Designing a minibinder against a WhiB family regulator

The target is a WhiB family redox-sensing transcriptional regulator from Streptosporangium.

Target sequence: MAIAAAIRTWHDDAECRGIDHYVFANDTEPLPDGRPRPPYDDEEAKRYCRRCPVRERCLKDALDRRDFHLTRGGLNSDELRAESRRRVRRAAAAR

Starting binder: SRERRLYRRLKRVVRDFLKSRVEQGLIKEFSENQVDIIASEALKALKNPKATSRFLEEVLKEVREKLGFKYNHIDVYSLVFSLKEVYRN

Here is the predicted structure of the unmutated complex.
Amino acid sequence: MAIAAAIRTWHDDAECRGIDHYVFANDTEPLPDGRPRPPYDDEEAKRYCRRCPVRERCLKDALDRRDFHLTRGGLNSDELRAESRRRVRRAAAAR
Amino acid sequence: SRERRLYRRLKRVVRDFLKSRVEQGLIKEFSENQVDIIASEALKALKNPKATSRFLEEVLKEVREKLGFKYNHIDVYSLVFSLKEVYRN
């Protein structure tokens, strides 16, 4: 089965392209050799995001879709949830 | 049953994923049959006691090729995490 030619989107320019999702998500599964996974540290993910030319577009996408599973646009999952709530409060106040 | 409830939850995750791809303009539409195919393959992969995030990611990439869906890497990562969360809870 041949893969159809992909439509180019902003995701193709993302600095995190090709990087293991482990870097961006708090995954508690053991490593492949059975060792426990280290506690999630978002610092590496955020370094990719700081260099990412589509960082702001990525952040907007995550917030618009309320998709908070990964570090997106420089914010980890908890920070995304907090930012989402802040924006809802701001929108409500502007009414 | 417990497995039927689990499968319905997995389908909900898959359906929400496909809806977001329609909203992004990455696919025009999807069918419930496609939701079933993806959820069924995900469930089979998750039942493997050695299933890892990377294993599930590879299964979903293969399903993408079979169904003709275009994934971006961010959506694949998010889908993997969402499916694992449902299965483990």

All structures and outcomes here are computed predictions, plausible but unconfirmed by experiment.

Step 1. S53R+E85K leaves predicted binding essentially unchanged. In binder helix 3, arginine replaces a hydrogen bond to target D27 with salt bridges to D27 and E29, while position 85 loses a faint contact with target H69. The new charge pairs bring no evident net gain, so the starting design remains the template, our best so far.

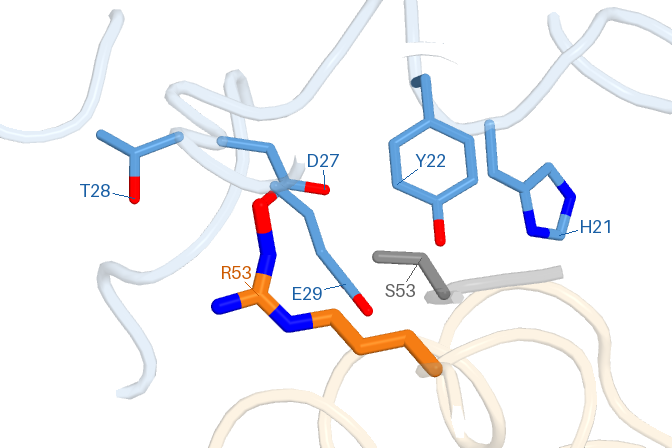
S53R near target D27 and E29, with the old side chain gray, the new one orange and target residues blue. In every panel, a dashed line is a polar contact in that particular model; the text goes by what most predictions agree on, which may be fewer bonds.

Step 2. D16R+S20V+D75E is computed to be favorable and becomes the template. Binder V20 rests against target R65, where serine made a hydrogen bond, and binder Q24 gains a hydrogen bond to target D61. Position 16 stays out of contact, and position 75 loses its salt bridge to R65. Helix 1 may supply the gain, but no mutation is tested alone.

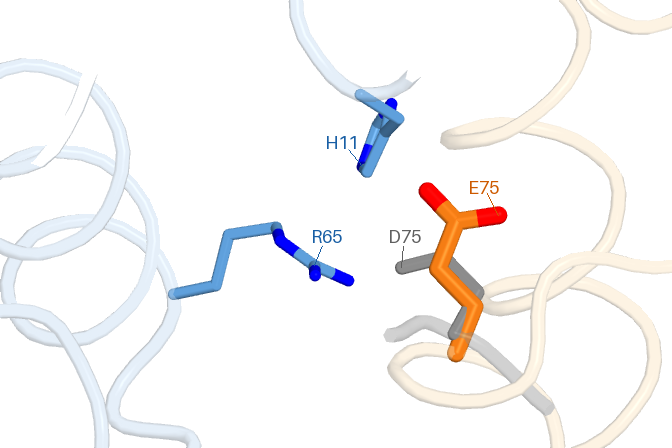
D75E beside target H11 and R65.

Step 3. R21S+L26T is predicted to boost binding greatly, and both mutations carry forward. Binder S21 hydrogen-bonds to target R65, where arginine made no lasting contact, and T26 preserves the packing against target T9. Binder F17 now engages R65 too, and V20 reaches target D64. Removing a positive charge near R65 may let helix 1 settle closer.

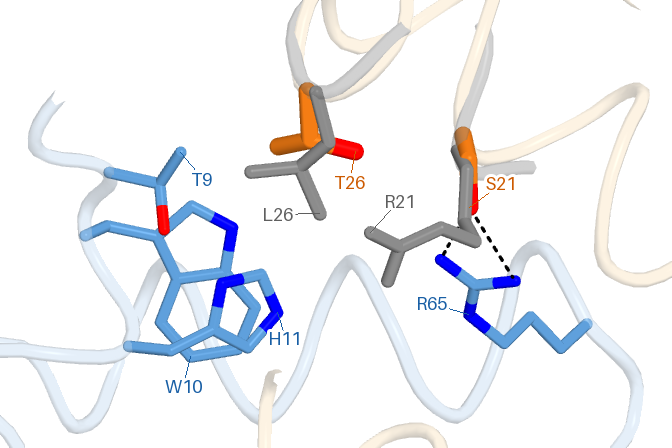
L26T and R21S near target T9 and R65, with the old binder overlaid on the new pose.

Step 4. S21E+R54L is computed to be strongly unfavorable. Position 21 gives up its hydrogen bond to target R65, and position 54 its salt bridge to target D20. Neither replacement finds a partner, even though glutamate could in principle pair with R65.

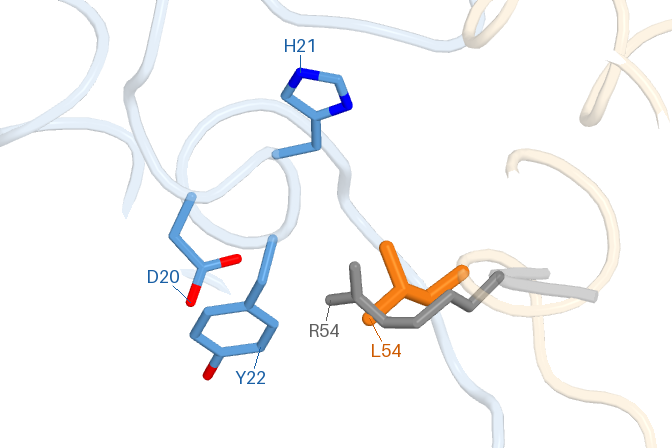
R54L beside target D20, H21 and Y22.

Step 5. With E75K+E85D, predicted binding diminishes sharply. In the current template, binder E75 does form a salt bridge with target R65; lysine instead puts a positive charge near target R72, probably causing repulsion. The shorter D85 still touches target H69 but no longer hydrogen-bonds to it.

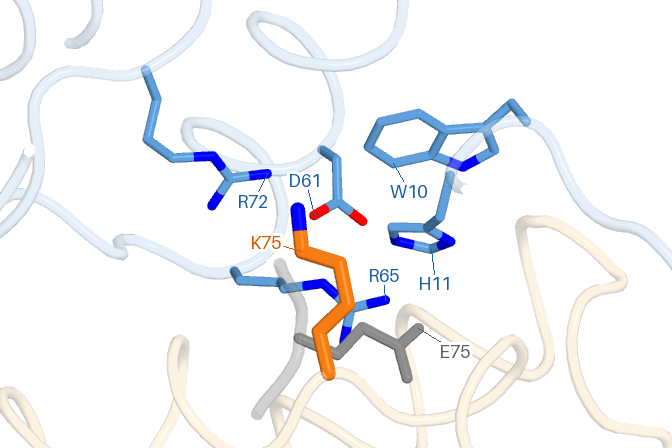
E75K among target H11, R65 and R72.

Step 6. V20T+S53A is computed to be unfavorable. Threonine keeps valine's contacts with target D64 and R65, though it is more polar. Alanine lacks serine's hydroxyl, and the hydrogen bonds to target D27 and E29 disappear, which may be the greater cost.

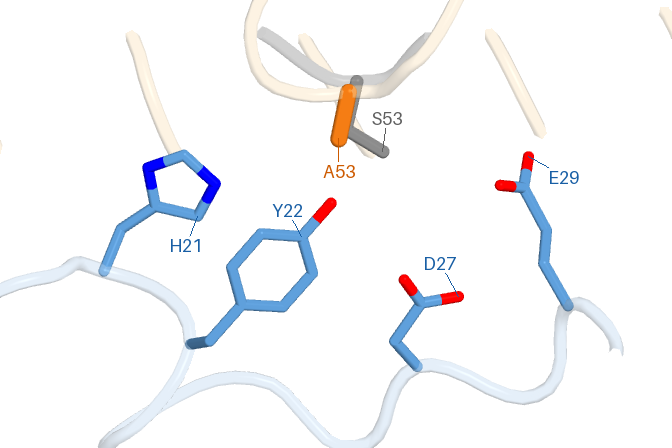
S53A near target H21, Y22, D27 and E29.

Step 7. R2K+V20A is predicted to diminish binding. Binder position 2 makes no lasting contact either way, so suspicion falls on position 20, where the smaller alanine still meets target R65 but no longer reaches D64.

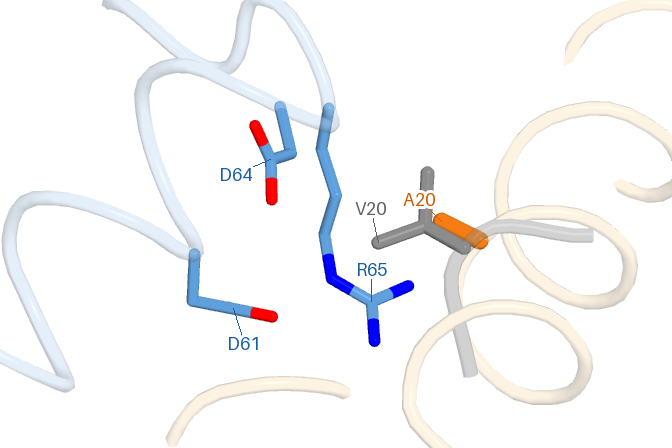
V20A beside target D64 and R65.

Step 8. For V20Y+Q24M+E85K, the computed effect is unfavorable. Tyrosine hydrogen-bonds to target D61, but methionine drops glutamine's hydrogen bonds to target R57, D61 and D64, and K85 only grazes target H69. Binder F17 and S21 also lose hydrogen bonds to target R65. The new contacts apparently cannot replace this polar network.

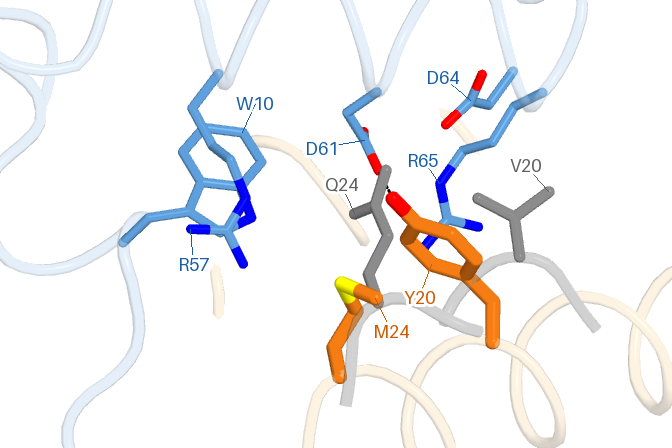
Q24M and V20Y near target R57, D61, D64 and R65.

Step 9. T52L+S78V is predicted to diminish binding severely. In the template, T52 only brushes target E29, while S78 in helix 4 hydrogen-bonds to target D67. The mutant cannot be placed reliably on the target, so a poor fit of branched, nonpolar valine beside D67 is only a guess.

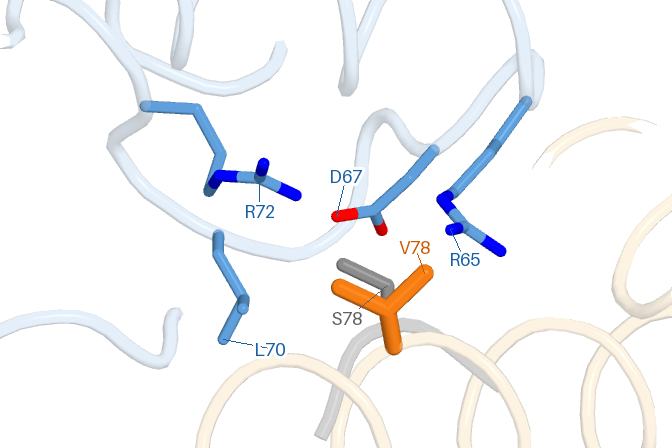
S78V among target D67, L70 and R72.

Step 10. N72F+S82Q is computed to be highly unfavorable. Phenylalanine loses asparagine's hydrogen bond to target T9 and its packing against H11, while Q82 finds the backbone of target R65. The binder shifts, gaining some contacts but parting its S53 from target D27 and its I74 from target W10.

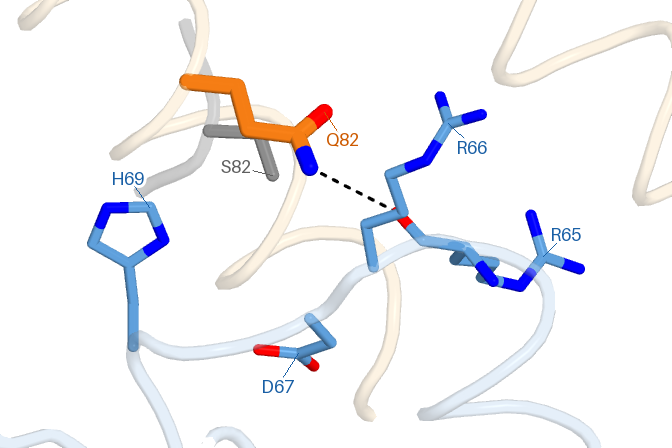
S82Q near target R65, D67 and H69.

Step 11. Predicted binding diminishes greatly with T26G+S78Y. Glycine has no side chain to lay against target T9, and tyrosine touches target D67 without serine's hydrogen bond. Binder F17 also lets go of target R65, suggesting that the bulky ring or the more flexible loop unsettles helix 1.

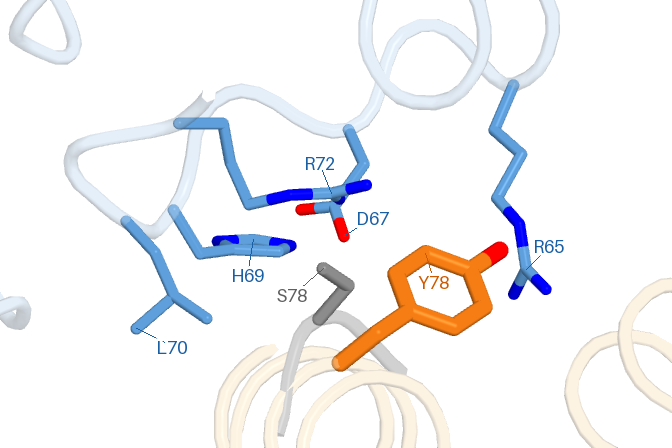
S78Y among target R65, D67 and L70.

Step 12. F17L+F81N is computed to be very unfavorable. Leucine preserves the contacts of position 17 with target R65. Binder F81, however, spans target H21, A25, D27, H69 and L70, whereas small, polar asparagine reaches only H69. That lost packing is the likelier cause.

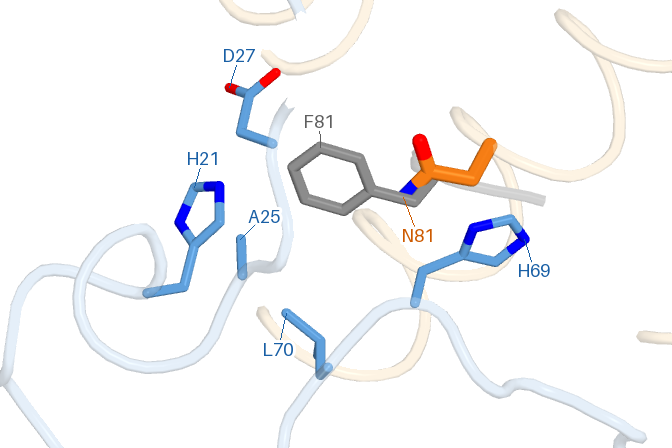
F81N among target H21, A25, D27, H69 and L70.

Step 13. T52R+K70N is predicted to diminish binding substantially. Binder R52 gains a salt bridge to target E29, but position 70 loses its salt bridge to target D12 and its hydrogen bond to the I7 backbone. Binder S53 and R54 also lose their bonds to target E29 and D20, respectively, so the added pairing seems poor compensation.

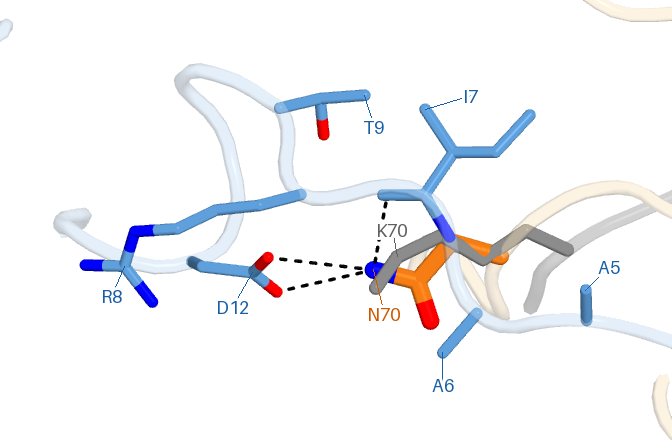
K70N near target A6, I7 and D12.

Step 14. H73Y+Y77T+S78R is computed to be strongly unfavorable. In the template, H73 lies against target C16 and R17, Y77 against target H21, and S78 against target D67. The mutant has no dependable bound arrangement, so contacts cannot tell us which mutation matters.

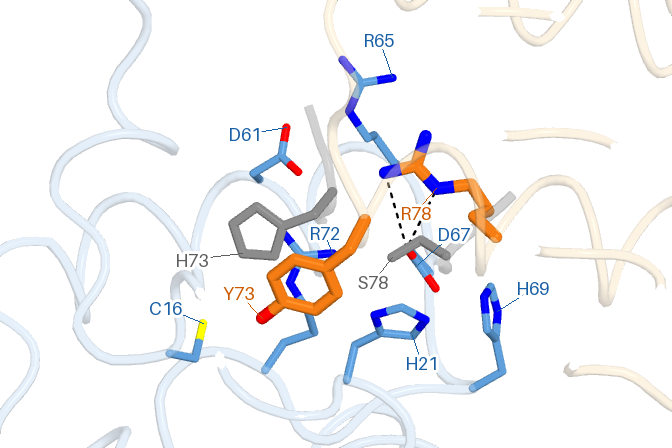
S78R and H73Y near target C16, H21 and D67.

Step 15. I74V+F81L diminishes predicted binding. Both side chains stay hydrophobic but shrink: valine loses target W10 and C16 while keeping H11 and R72, and leucine holds only target H69. These sites appear to need size as well as nonpolar character.

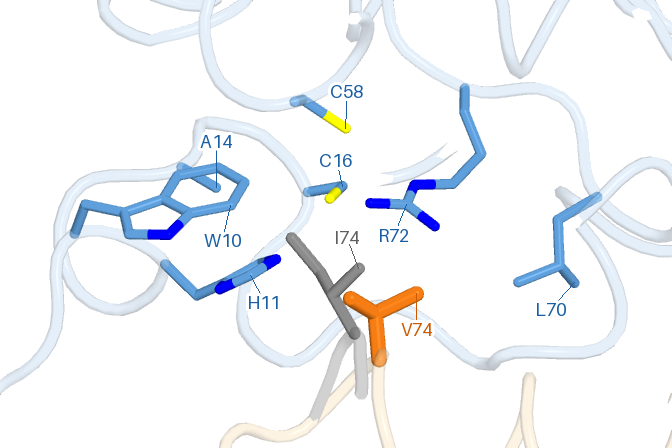
I74V among target W10, H11, C16 and R72.

Step 16. E57R+S78G is predicted to boost binding and becomes the template. Position 57 loses its hydrogen bond to target H21, and position 78 its bond to target D67. The binder shifts, with its Q24 gaining a hydrogen bond to target R57, and its H73 and I74 meeting target H11 and H21, while other contacts lapse. Glycine may make room for this, consistent with the setbacks involving valine, tyrosine and arginine, but every mutation at 78 comes with others.

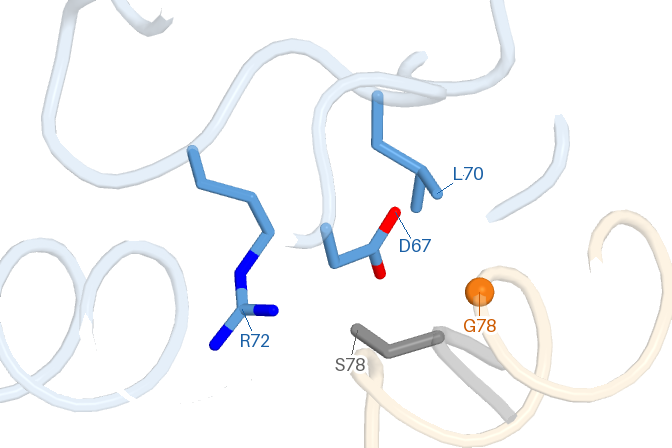
S78G beside target D67, L70 and R72.

Step 17. T26L+N72F is computed to be highly unfavorable. Leucine adds target T9 to the existing H11 contact, and position 72 stays marginal, so local contacts explain little. The cost may lie elsewhere: binder E75 loses its salt bridge to target R65, and binder S53 its hydrogen bond to target D27.

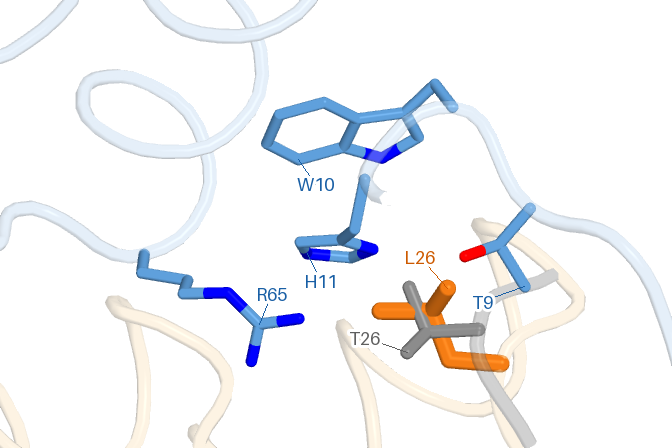
T26L near target T9 and H11.

The best design comes from step 16 and carries D16R+S20V+R21S+L26T+E57R+D75E+S78G. It is predicted to bind far better than the start, with a confidently modelled interface.

Final binder: SRERRLYRRLKRVVRRFLKVSVEQGTIKEFSENQVDIIASEALKALKNPKATSRFLREVLKEVREKLGFKYNHIEVYGLVFSLKEVYRN

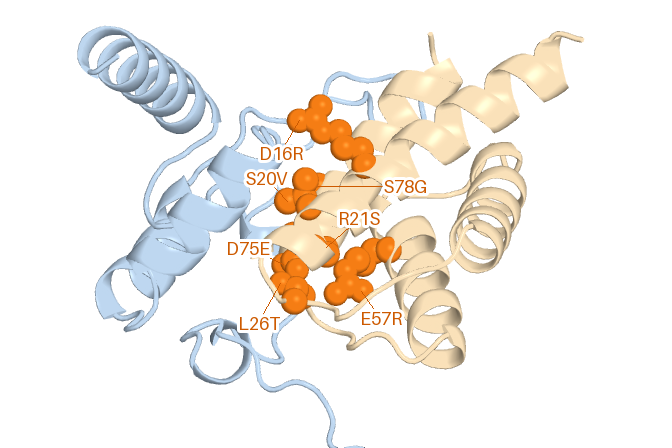
The final complex, with the target pale blue, the binder pale orange and side chains that differ from the start as orange spheres.

The predictions favor a binder whose helix 4 presents large hydrophobic or aromatic side chains: I74, Y77 and F81 cover the target surface around H21, F24, H69 and L70. In helix 1 they favor compact, nonpolar V20 and small, polar S21 against target R65, alongside F17, with Q24 hydrogen-bonding to target R57 and D64.

Around this core, they favor matched polar partners: binder R54 with target D20, K70 with target D12, E75 with target R65, K84 and R88 with target E29, and S53 with target D27. Because mutations come in groups, and K84 and R88 are never varied, these preferences are inferences. The predictions argue against shrinking binder positions 74 and 81, removing the positive charges at 54 and 70, and placing lysine at 75, phenylalanine at 72 or anything larger than serine at 78.